# Mutating a nanobody against a recombinase zinc beta ribbon protein

The starting design is a nanobody that rests its three CDR loops and part of its framework against helices and loops of the target, a recombinase zinc beta ribbon domain-containing protein from Micromonosporaceae.

Target: MTTGMDVSASRGEAVTMDFPIVKRATPGRYLLRGLLSCGPCDELVIPSFSSSGRRYYGCPRRQCPRPWIPAEQTEQAVWAHVAATYAEATRDVPQDQRQALLAAVLARVSIGVRVADLHYQWR

Starting design: EVQLVESGGGLVQPGGSLTLSCAASGFTFSILLSAWYRQAPGKKRELVAFILSGGGTGYMDSVKGRFTISRDNAKNSVYLQMNSLRAEDTAVYYCAALAPGSPKLSWGQGTLVTVSS

Co-folded model of the target and the binder:
């Protein structure tokens, strides 16, 4: 359940490097759990967090070279895009129900090599 | 186009119960979200409860434990069971629905609920 890449100096400085810890995700802490996939590998990404507690998504494919996906930034981008598409529903839905709303309107969100490269498959 | 018709409103005593119904018609696709909103005189219309196509539900804090939203797909109907009613629940209640690809909700005409002794 680790990423497809070593935690090595080439991914960042070894002394201060933040790295994902493979763990069961806390429900509700990861808005895109079950929805976000790594575009190149076509694999659902795994919620994770760094040793400093920052939230990430990572591709489970062992050989995937992609960097860790910053969860908060990606979640904000996806929510903003869905809110632009379904303005009235998203305005009123409480924050603790956003994951369920996303699952109701999205089949999948695929993220490309760049964090901003999001592709939406709507239901 | 989606048509929504509410029924079940009326006058009820504090502590009483009512069931609101919303019958949906005029569509051939699945509803992604169904909801009840309410609007009291002089107030903004506010979300009361919703049910998603997958069955997930949500409620405003002031109605949790007292109101229950449910759906009957065979009848294309959504219900709001309201128990332990209070004067502050007095409002016109509106049914709303979200269809695939629609940026706006479809709305019913509303049904009045008055809670008064």
């Amino acid at each position: 359940m680790t990423t497809g890449m070593d935690v090595s100096a080439s991914r960042g400085e070894a002394v201060t490097m933040d790295f994902p810890i493979v763990k069961r995700a806390t429900p509700g802490r990861y808005l895109l759990r079950g929805l976000l996939s790594c575009g190149p590998c076509d694999e659902l990404v795994i919620p994770s967090f760094s040793s400093s507690g920052r939230r990430y998504y990572g591709c489970p494919r062992r050989q995937c070279p992609r960097p860790w996906i910053p969860a908060e930034q990606t979640e904000q981008a996806v929510w903003a895009h869905v809110a632009a598409t379904y303005a009235e529903a998203t305005r009123d839905v409480p924050q603790d129900q956003r994951q369920a709303l996303l699952a109701a309107v999205l089949a999948r969100v695929s993220i490309g090599v760049r964090v901003a490269d999001l592709h939406y498959q709507w239901r | 186009e989606v048509q929504l018709v509410e029924s079940g409103g009326g006058l009820v005593q504090p502590g009483g119960s009512l069931t609101l119904s919303c019958a949906a018609s005029g569509f051939t696709f699945s509803i992604l979200l169904s909801a009840w909103y309410r609007q009291a005189p002089g107030k903004k219309r506010e979300l009361v409860a919703f049910i998603l196509s997958g069955g997930g539900t949500g409620y405003m804090d002031s109605v949790k434990g007292r109101f229950t939203i449910s759906r009957d797909n065979a009848k294309n109907s959504v219900y709001l069971q309201m128990n332990s009613l209070r004067a502050e629940d007095t409002a016109v209640y509106y049914c709303a629905a979200l269809a695939p690809g629609s940026p706006k909700l479809s709305w019913g005409q509303g049904t009045l609920v008055t809670v008064s002794s």

CDR1 and CDR3 meet target Y86, and CDR3 also holds target E88. Framework residues Y37 and L47 lie against target D92, while CDR2 reaches target Q97, A100 and A104. Numbering is sequential along each chain, and all mutations are in the binder. Every binding outcome is computed from the interface of a predicted structure, and nothing is measured.

## Round 1: S to N at position 102

Problem: What does a longer polar side chain do in CDR3?

Solution: With N102, predicted binding is essentially unchanged. Serine grazes target T85 and Y86, and asparagine grazes only Y86, although binder L98 gains contact with target A89. The working design keeps serine.

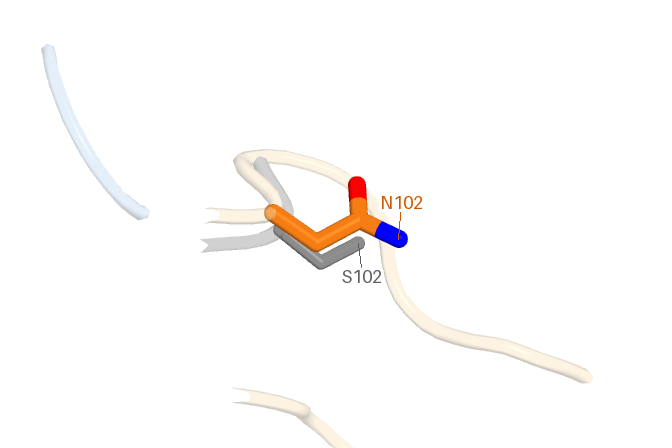
S to N at position 102, old side chain gray and new orange; target residues, blue in close-ups, are too distant to appear here. In every panel, a dashed line is a polar contact in that particular model; some don't hold up in repeat predictions, and the text doesn't count them.

## Round 2: P to K at position 103, L to A at position 105

Problem: How does CDR3 take an added charge and a shortened side chain?

Solution: The K103 and A105 variant ranks lower and is dropped. P103 lightly touches target T85 through E88, while L105 packs against E88 and makes a backbone hydrogen bond with it. The variant cannot be placed reliably, and neither mutation can be singled out.

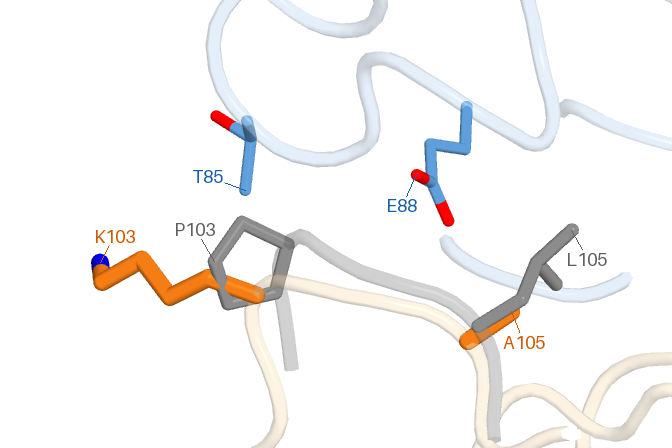
P to K at position 103 and L to A at position 105, overlaid on the earlier pose with target T85 and E88.

## Round 3: L to I at position 32, K to R at position 104

Problem: Do two conservative mutations, in CDR1 and CDR3, matter?

Solution: I32 with R104 has lower predicted affinity. In the working design, which stays, L32 rests on target Y86 and K104 on target E88. The variant's pose is uncertain, leaving no new contacts to explain the drop.

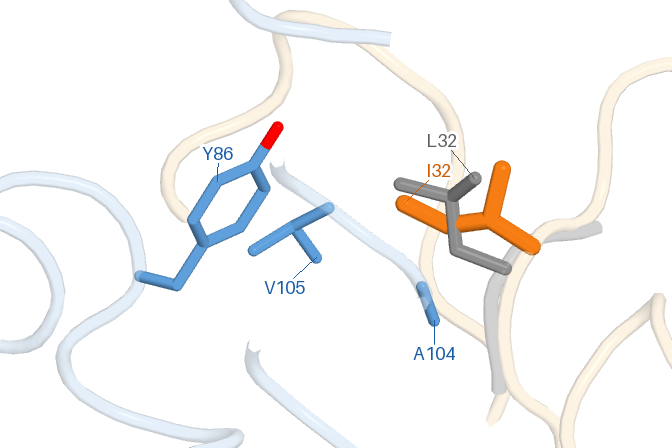
L to I at position 32, with target Y86, A104 and V105.

## Round 4: P to S at position 103, L to N at position 105

Problem: What if two nonpolar CDR3 residues become polar?

Solution: Predicted binding is reduced with S103 and N105, and neither is kept. Both original residues lie by target E88, but the variant has no dependable placement. A looser loop or lost packing could be responsible.

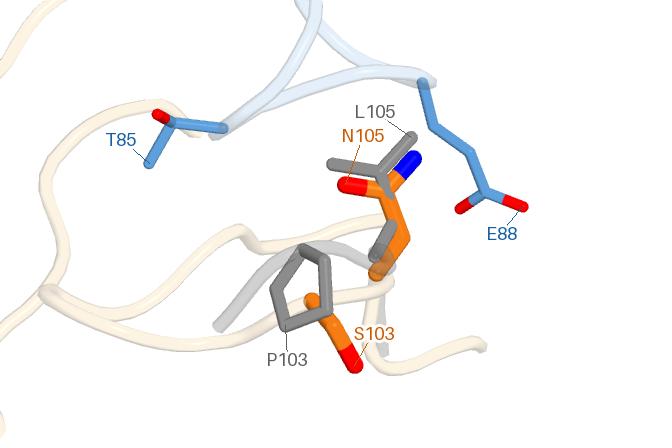
P to S at position 103 and L to N at position 105, overlaid on the earlier pose with target T85 and E88.

## Round 5: L to I at position 32

Problem: What does this CDR1 mutation do alone?

Solution: I32 ranks lower, so leucine stays. Packing against target Y86 gives way to an uncertain pose. Isoleucine is the same size but branches nearer the backbone, which suggests that shape matters here.

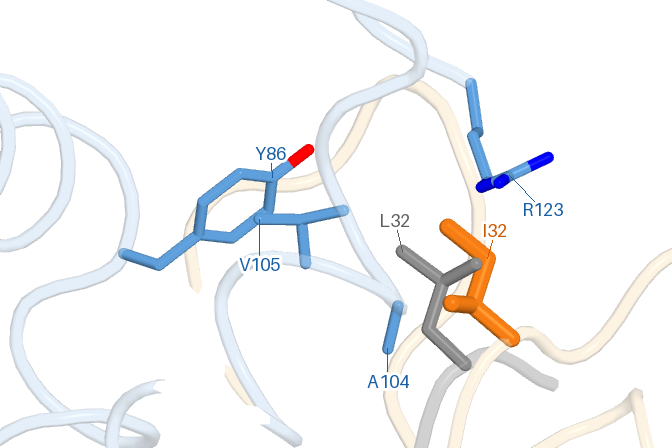
L to I at position 32, with target Y86, A104, V105 and R123.

## Round 6: L to E at position 105

Problem: How does an acid fare at this CDR3 position?

Solution: E105 lowers predicted affinity and is discarded. Leucine lies against target E88, whereas the glutamate variant finds no convincing pose. Repulsion between the two acids is a plausible cause, as is the loss of nonpolar surface.

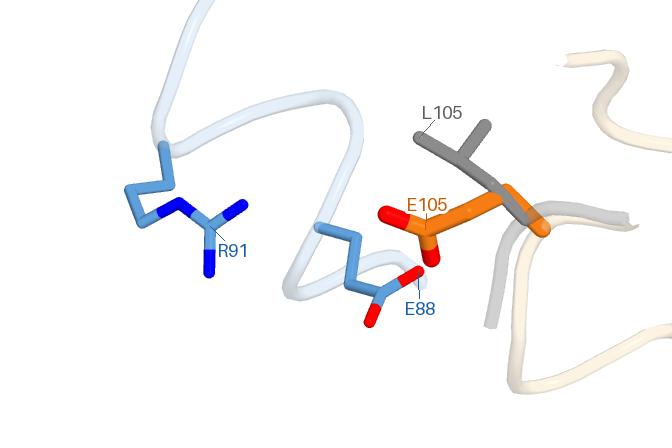
L to E at position 105, overlaid on the earlier pose with target E88 and R91.

## Round 7: K to L at position 104

Problem: What follows from removing a positive charge from CDR3?

Solution: With L104, predicted binding is reduced. Lysine lies along target E88, and without it the complex is not modelled with confidence. Its charge may suit that acidic neighbour, and it remains in the working design.

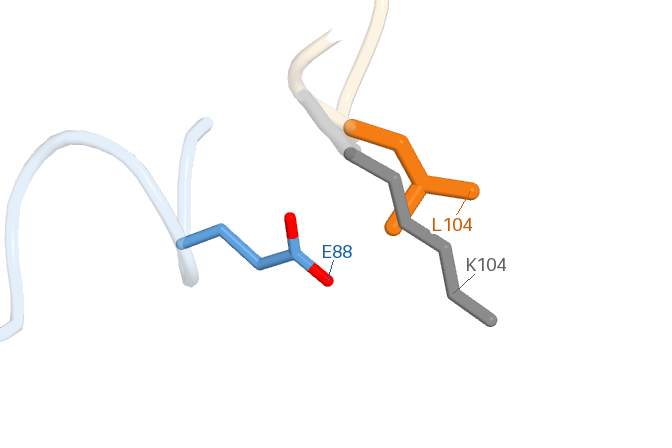
K to L at position 104, with target E88.

## Round 8: G to R at position 58, S to D at position 102

Problem: What happens when CDR2 and CDR3 each gain a charge?

Solution: R58 with D102 ranks lower and is set aside. G58 only brushes target Q97, as S102 does target T85 and Y86. No trustworthy pose emerges, so contacts cannot show which mutation is responsible.

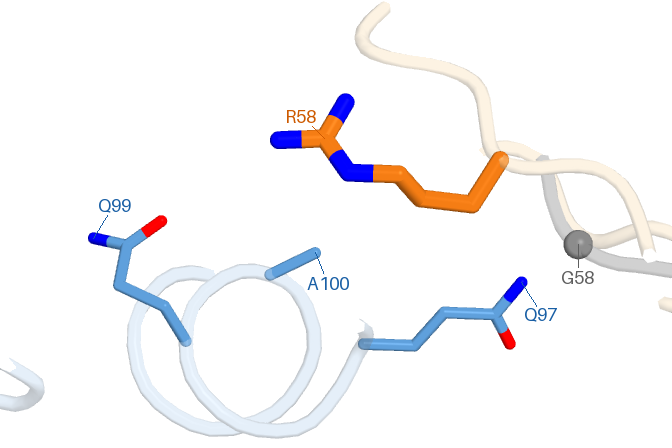
G to R at position 58, with target Q97, Q99 and A100.

## Round 9: P to S at position 103

Problem: What is the effect of replacing only this proline?

Solution: Predicted affinity is lower with S103, so proline stays. It merely skims target T85 through E88, yet the serine variant lacks a reliable pose. The ring may hold CDR3 in a shape that fits this stretch.

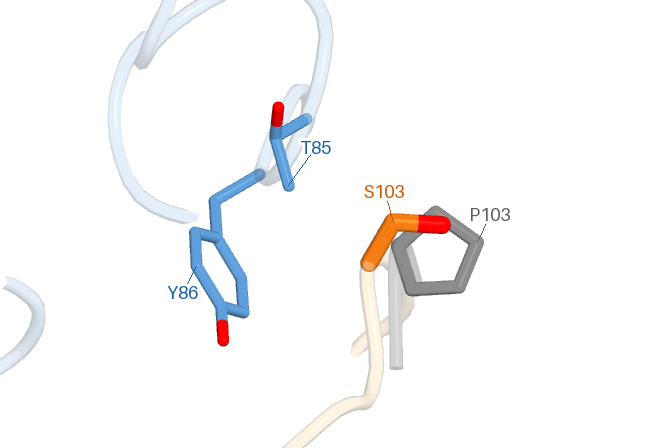
P to S at position 103, overlaid on the earlier pose with target T85 and Y86.

## Round 10: A to L at position 99

Problem: How does CDR3 respond to more nonpolar bulk?

Solution: L99 improves predicted binding and enters the working design. Like alanine, it hardly touches target Y86, so the effect is probably indirect, through loop shape. Binder P103 gains a backbone-to-backbone hydrogen bond with target E88, binder W107 also bonds to E88, and binder F50 meets target A100. Binder L47, L52 and K104 lose their packing against target D92, A100 and E88, respectively.

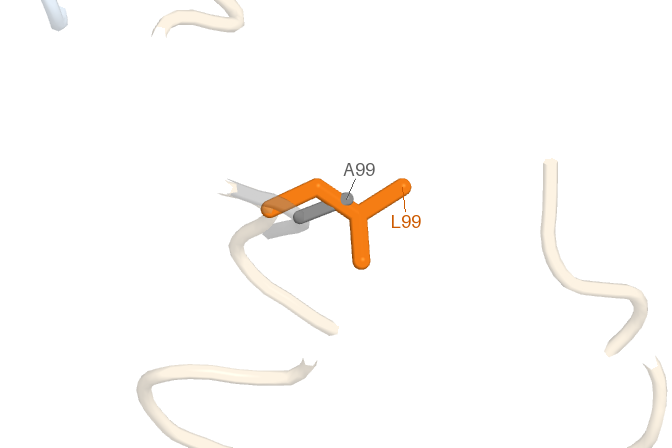
A to L at position 99, with no target residue near enough to draw.

## Round 11: G to V at position 58

Problem: What does a small branched side chain do in CDR2?

Solution: V58 ranks higher and is carried forward. It packs against target Q97, which glycine scarcely reaches, perhaps filling a small gap. Binder L52 also regains target A100, and binder M60 settles against target P94.

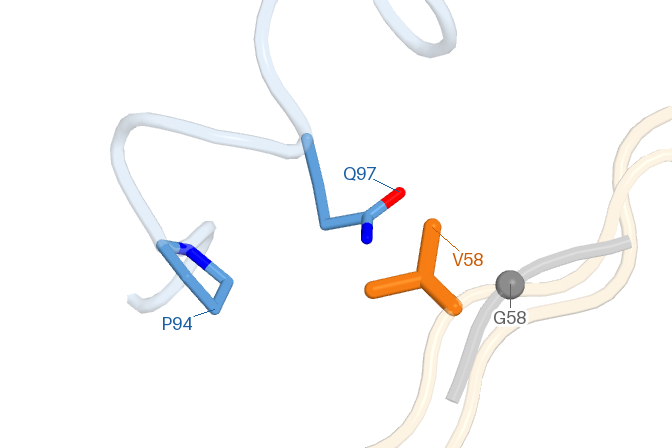
G to V at position 58, with target P94 and Q97.

## Round 12: F to L at position 50

Problem: What if an aromatic CDR2 residue becomes aliphatic?

Solution: Predicted affinity is far lower with L50, so phenylalanine stays. The ring now presses on target V93, which leucine only grazes, suggesting that its reach is needed. Some contacts form elsewhere, but binder P103 loses its backbone bond to target E88, and binder M60 and W107 lose packing.

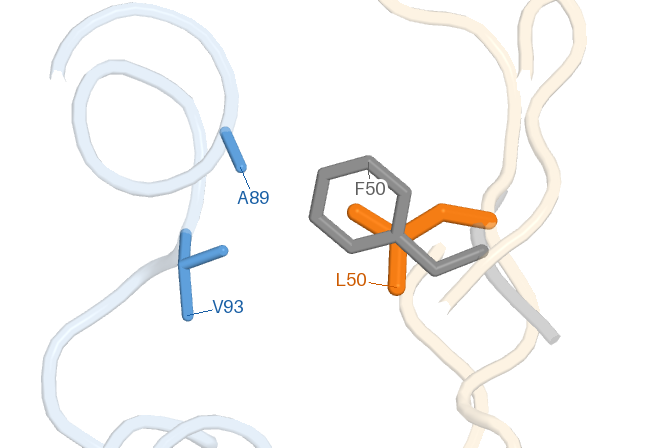
F to L at position 50, with target A89 and V93.

## Round 13: F to S at position 29, L to W at position 105

Problem: What comes of removing an aromatic residue from CDR1 and adding one to CDR3?

Solution: S29 with W105 gives higher predicted affinity, and both are kept. W105 preserves leucine's contacts with target E88, covers target A89 and hydrogen bonds to target D92, which binder Y37 also engages again. Position 29 has no lasting target contact either way, so tryptophan seems the likelier contributor, though it is not tested alone.

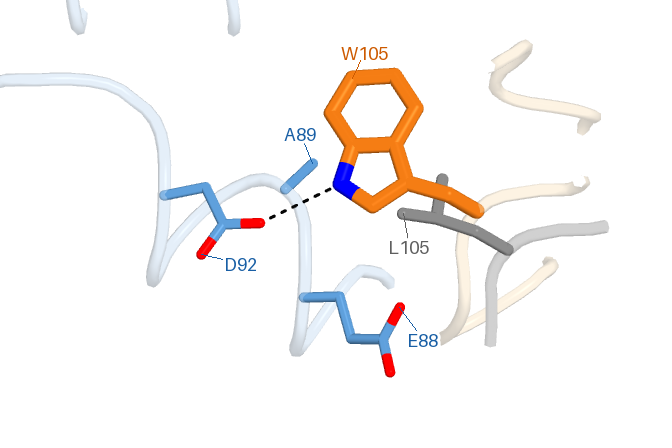
L to W at position 105, with target E88, A89 and D92.

## Round 14: L to V at position 32, V to I at position 58

Problem: What if CDR1 loses a carbon and CDR2 gains one?

Solution: V32 with I58 ranks far lower and is rejected. L32 packs against target Y86 and R123, while valine only brushes target Y86, A104 and V105. I58 keeps target Q97 and adds A100, which binder F50 loses. The result fits round 5's apparent preference for leucine at 32, but I58 may share the blame.

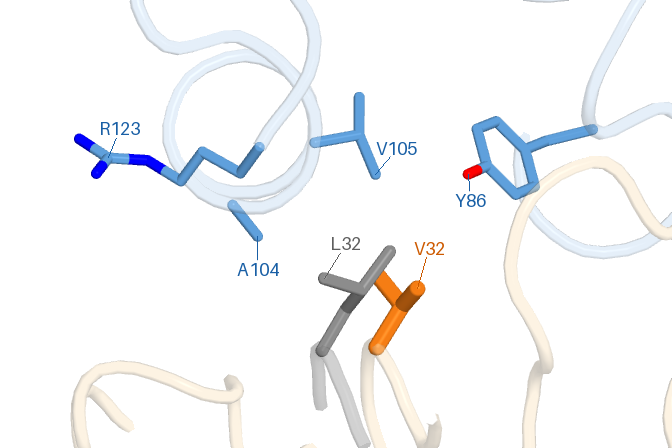
L to V at position 32, with target Y86, A104, V105 and R123.

## Round 15: S to M at position 34, L to S at position 52

Problem: How do a larger CDR1 residue and a smaller CDR2 residue combine?

Solution: Predicted binding is improved with M34 and S52, and both join the working design. Position 34 makes no steady target contact before or after. Leucine at 52 only skims target A100 and A104, whereas serine sits against A104. Binder L33, L47 and F50 gain target A104, D92 and L101, respectively, though W105 loses its bond to target D92. The smaller residue may allow a closer approach, but the two effects are not separated.

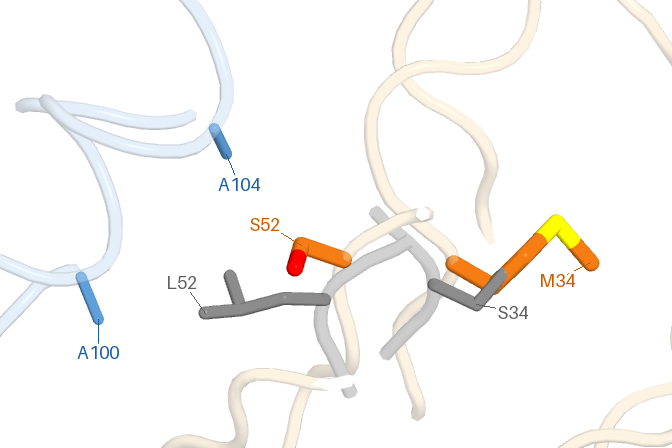
L to S at position 52 and S to M at position 34, with target A100 and A104.

## Round 16: L to I at position 33

Problem: Does the branch point matter at this CDR1 position?

Solution: I33 ranks higher and is adopted. Both isomers pack against target A104 and nothing shifts elsewhere, so the contacts do not explain the gain.

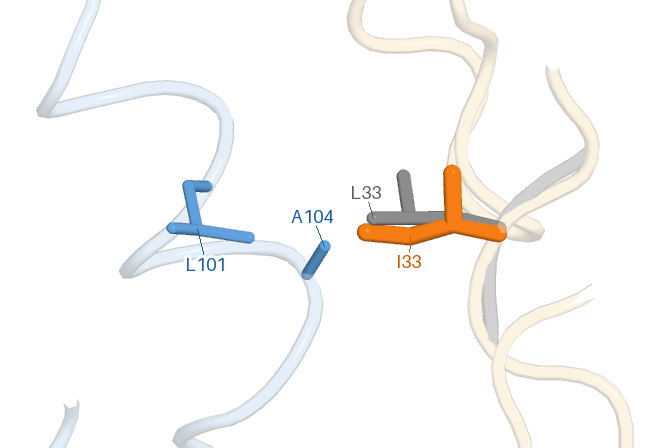
L to I at position 33, with target L101 and A104.

## Round 17: I to F at position 33, S to N at position 102

Problem: What do a ring in CDR1 and an amide in CDR3 do together?

Solution: F33 with N102 sharply reduces predicted binding, and neither is retained. Phenylalanine extends from target A104 to V105, which binder L32 loses, and binder D61 nears the like-charged target D96. N102, like serine, grazes target T85 and Y86. Since it is neutral in round 1, on an earlier design, crowding by F33 is the likelier cause.

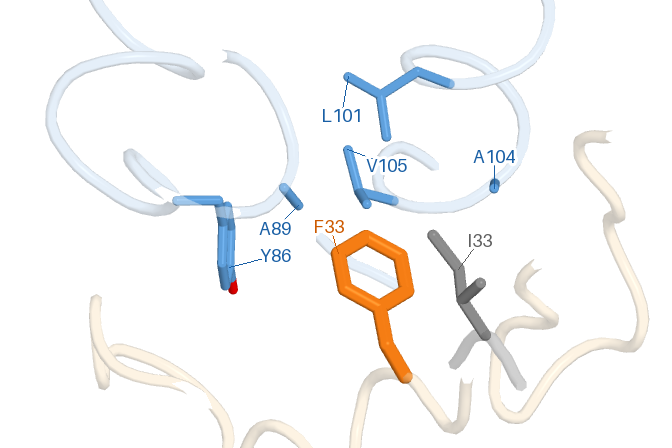
I to F at position 33, with target Y86, A89, L101, A104 and V105.

## Round 18: V to S at position 58

Problem: How does a small polar residue compare with valine in CDR2?

Solution: S58 leaves predicted binding about unchanged, so valine stays. Serine keeps the packing against target Q97 and adds a hydrogen bond to it. That gain may be offset as binder M60 leaves target P94 and binder D61 approaches target D96.

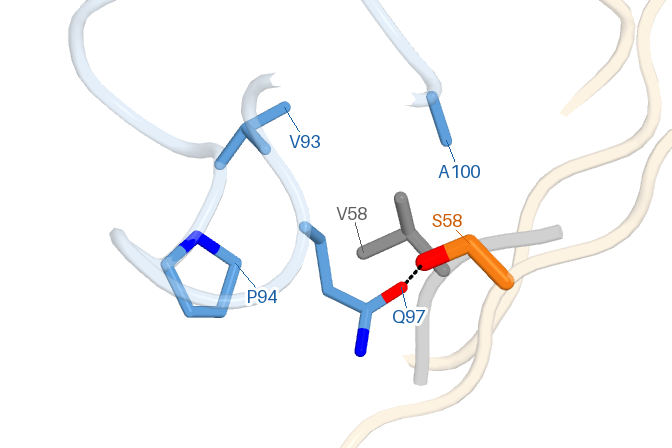
V to S at position 58, with target V93, P94, Q97 and A100.

## The final design

The best design overall is the working design from round 16. It carries S29, I33, M34, S52, V58, L99 and W105, ranks far higher than the start, and has a confidently predicted interface.

Final design: EVQLVESGGGLVQPGGSLTLSCAASGFTSSILIMAWYRQAPGKKRELVAFISSGGGTVYMDSVKGRFTISRDNAKNSVYLQMNSLRAEDTAVYYCAALLPGSPKWSWGQGTLVTVSS

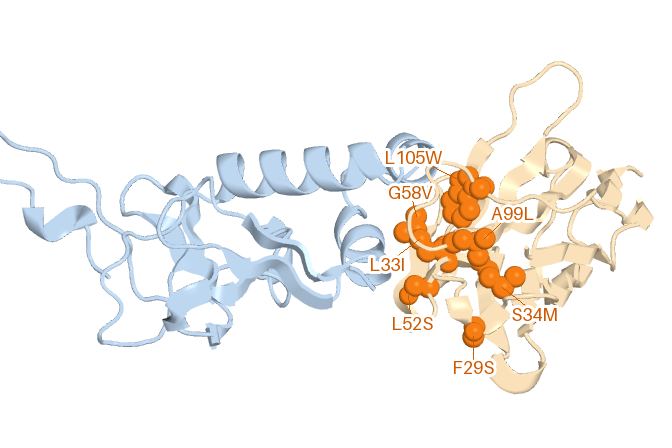
The final complex, target pale blue and binder pale orange, with side chains that differ from the start as orange spheres.

## What this target wants from a binder

Along target Y86 to A89, the predictions favor a CDR3 that makes backbone hydrogen bonds through G101, P103 and W105, with L98 packing alongside. They prefer proline at 103, lysine at 104 and a large nonpolar residue at 105, while leucine at 99 seems to help indirectly. Framework Y37 and L47 cover target D92.

Across the rest of the site, they favor closely fitted shapes: leucine at 32 against target Y86, V105 and R123, phenylalanine at 50 against target V93 and L101, and isoleucine at 33 against target A104. Serine at 52, tested only with M34, also meets A104. A small side chain at 58, polar or not, suits target Q97.

The predictions disfavor branching near the backbone at 32, leucine at 50 or 104, loss of proline at 103, an acid at 105 and, probably, a bulky ring at 33.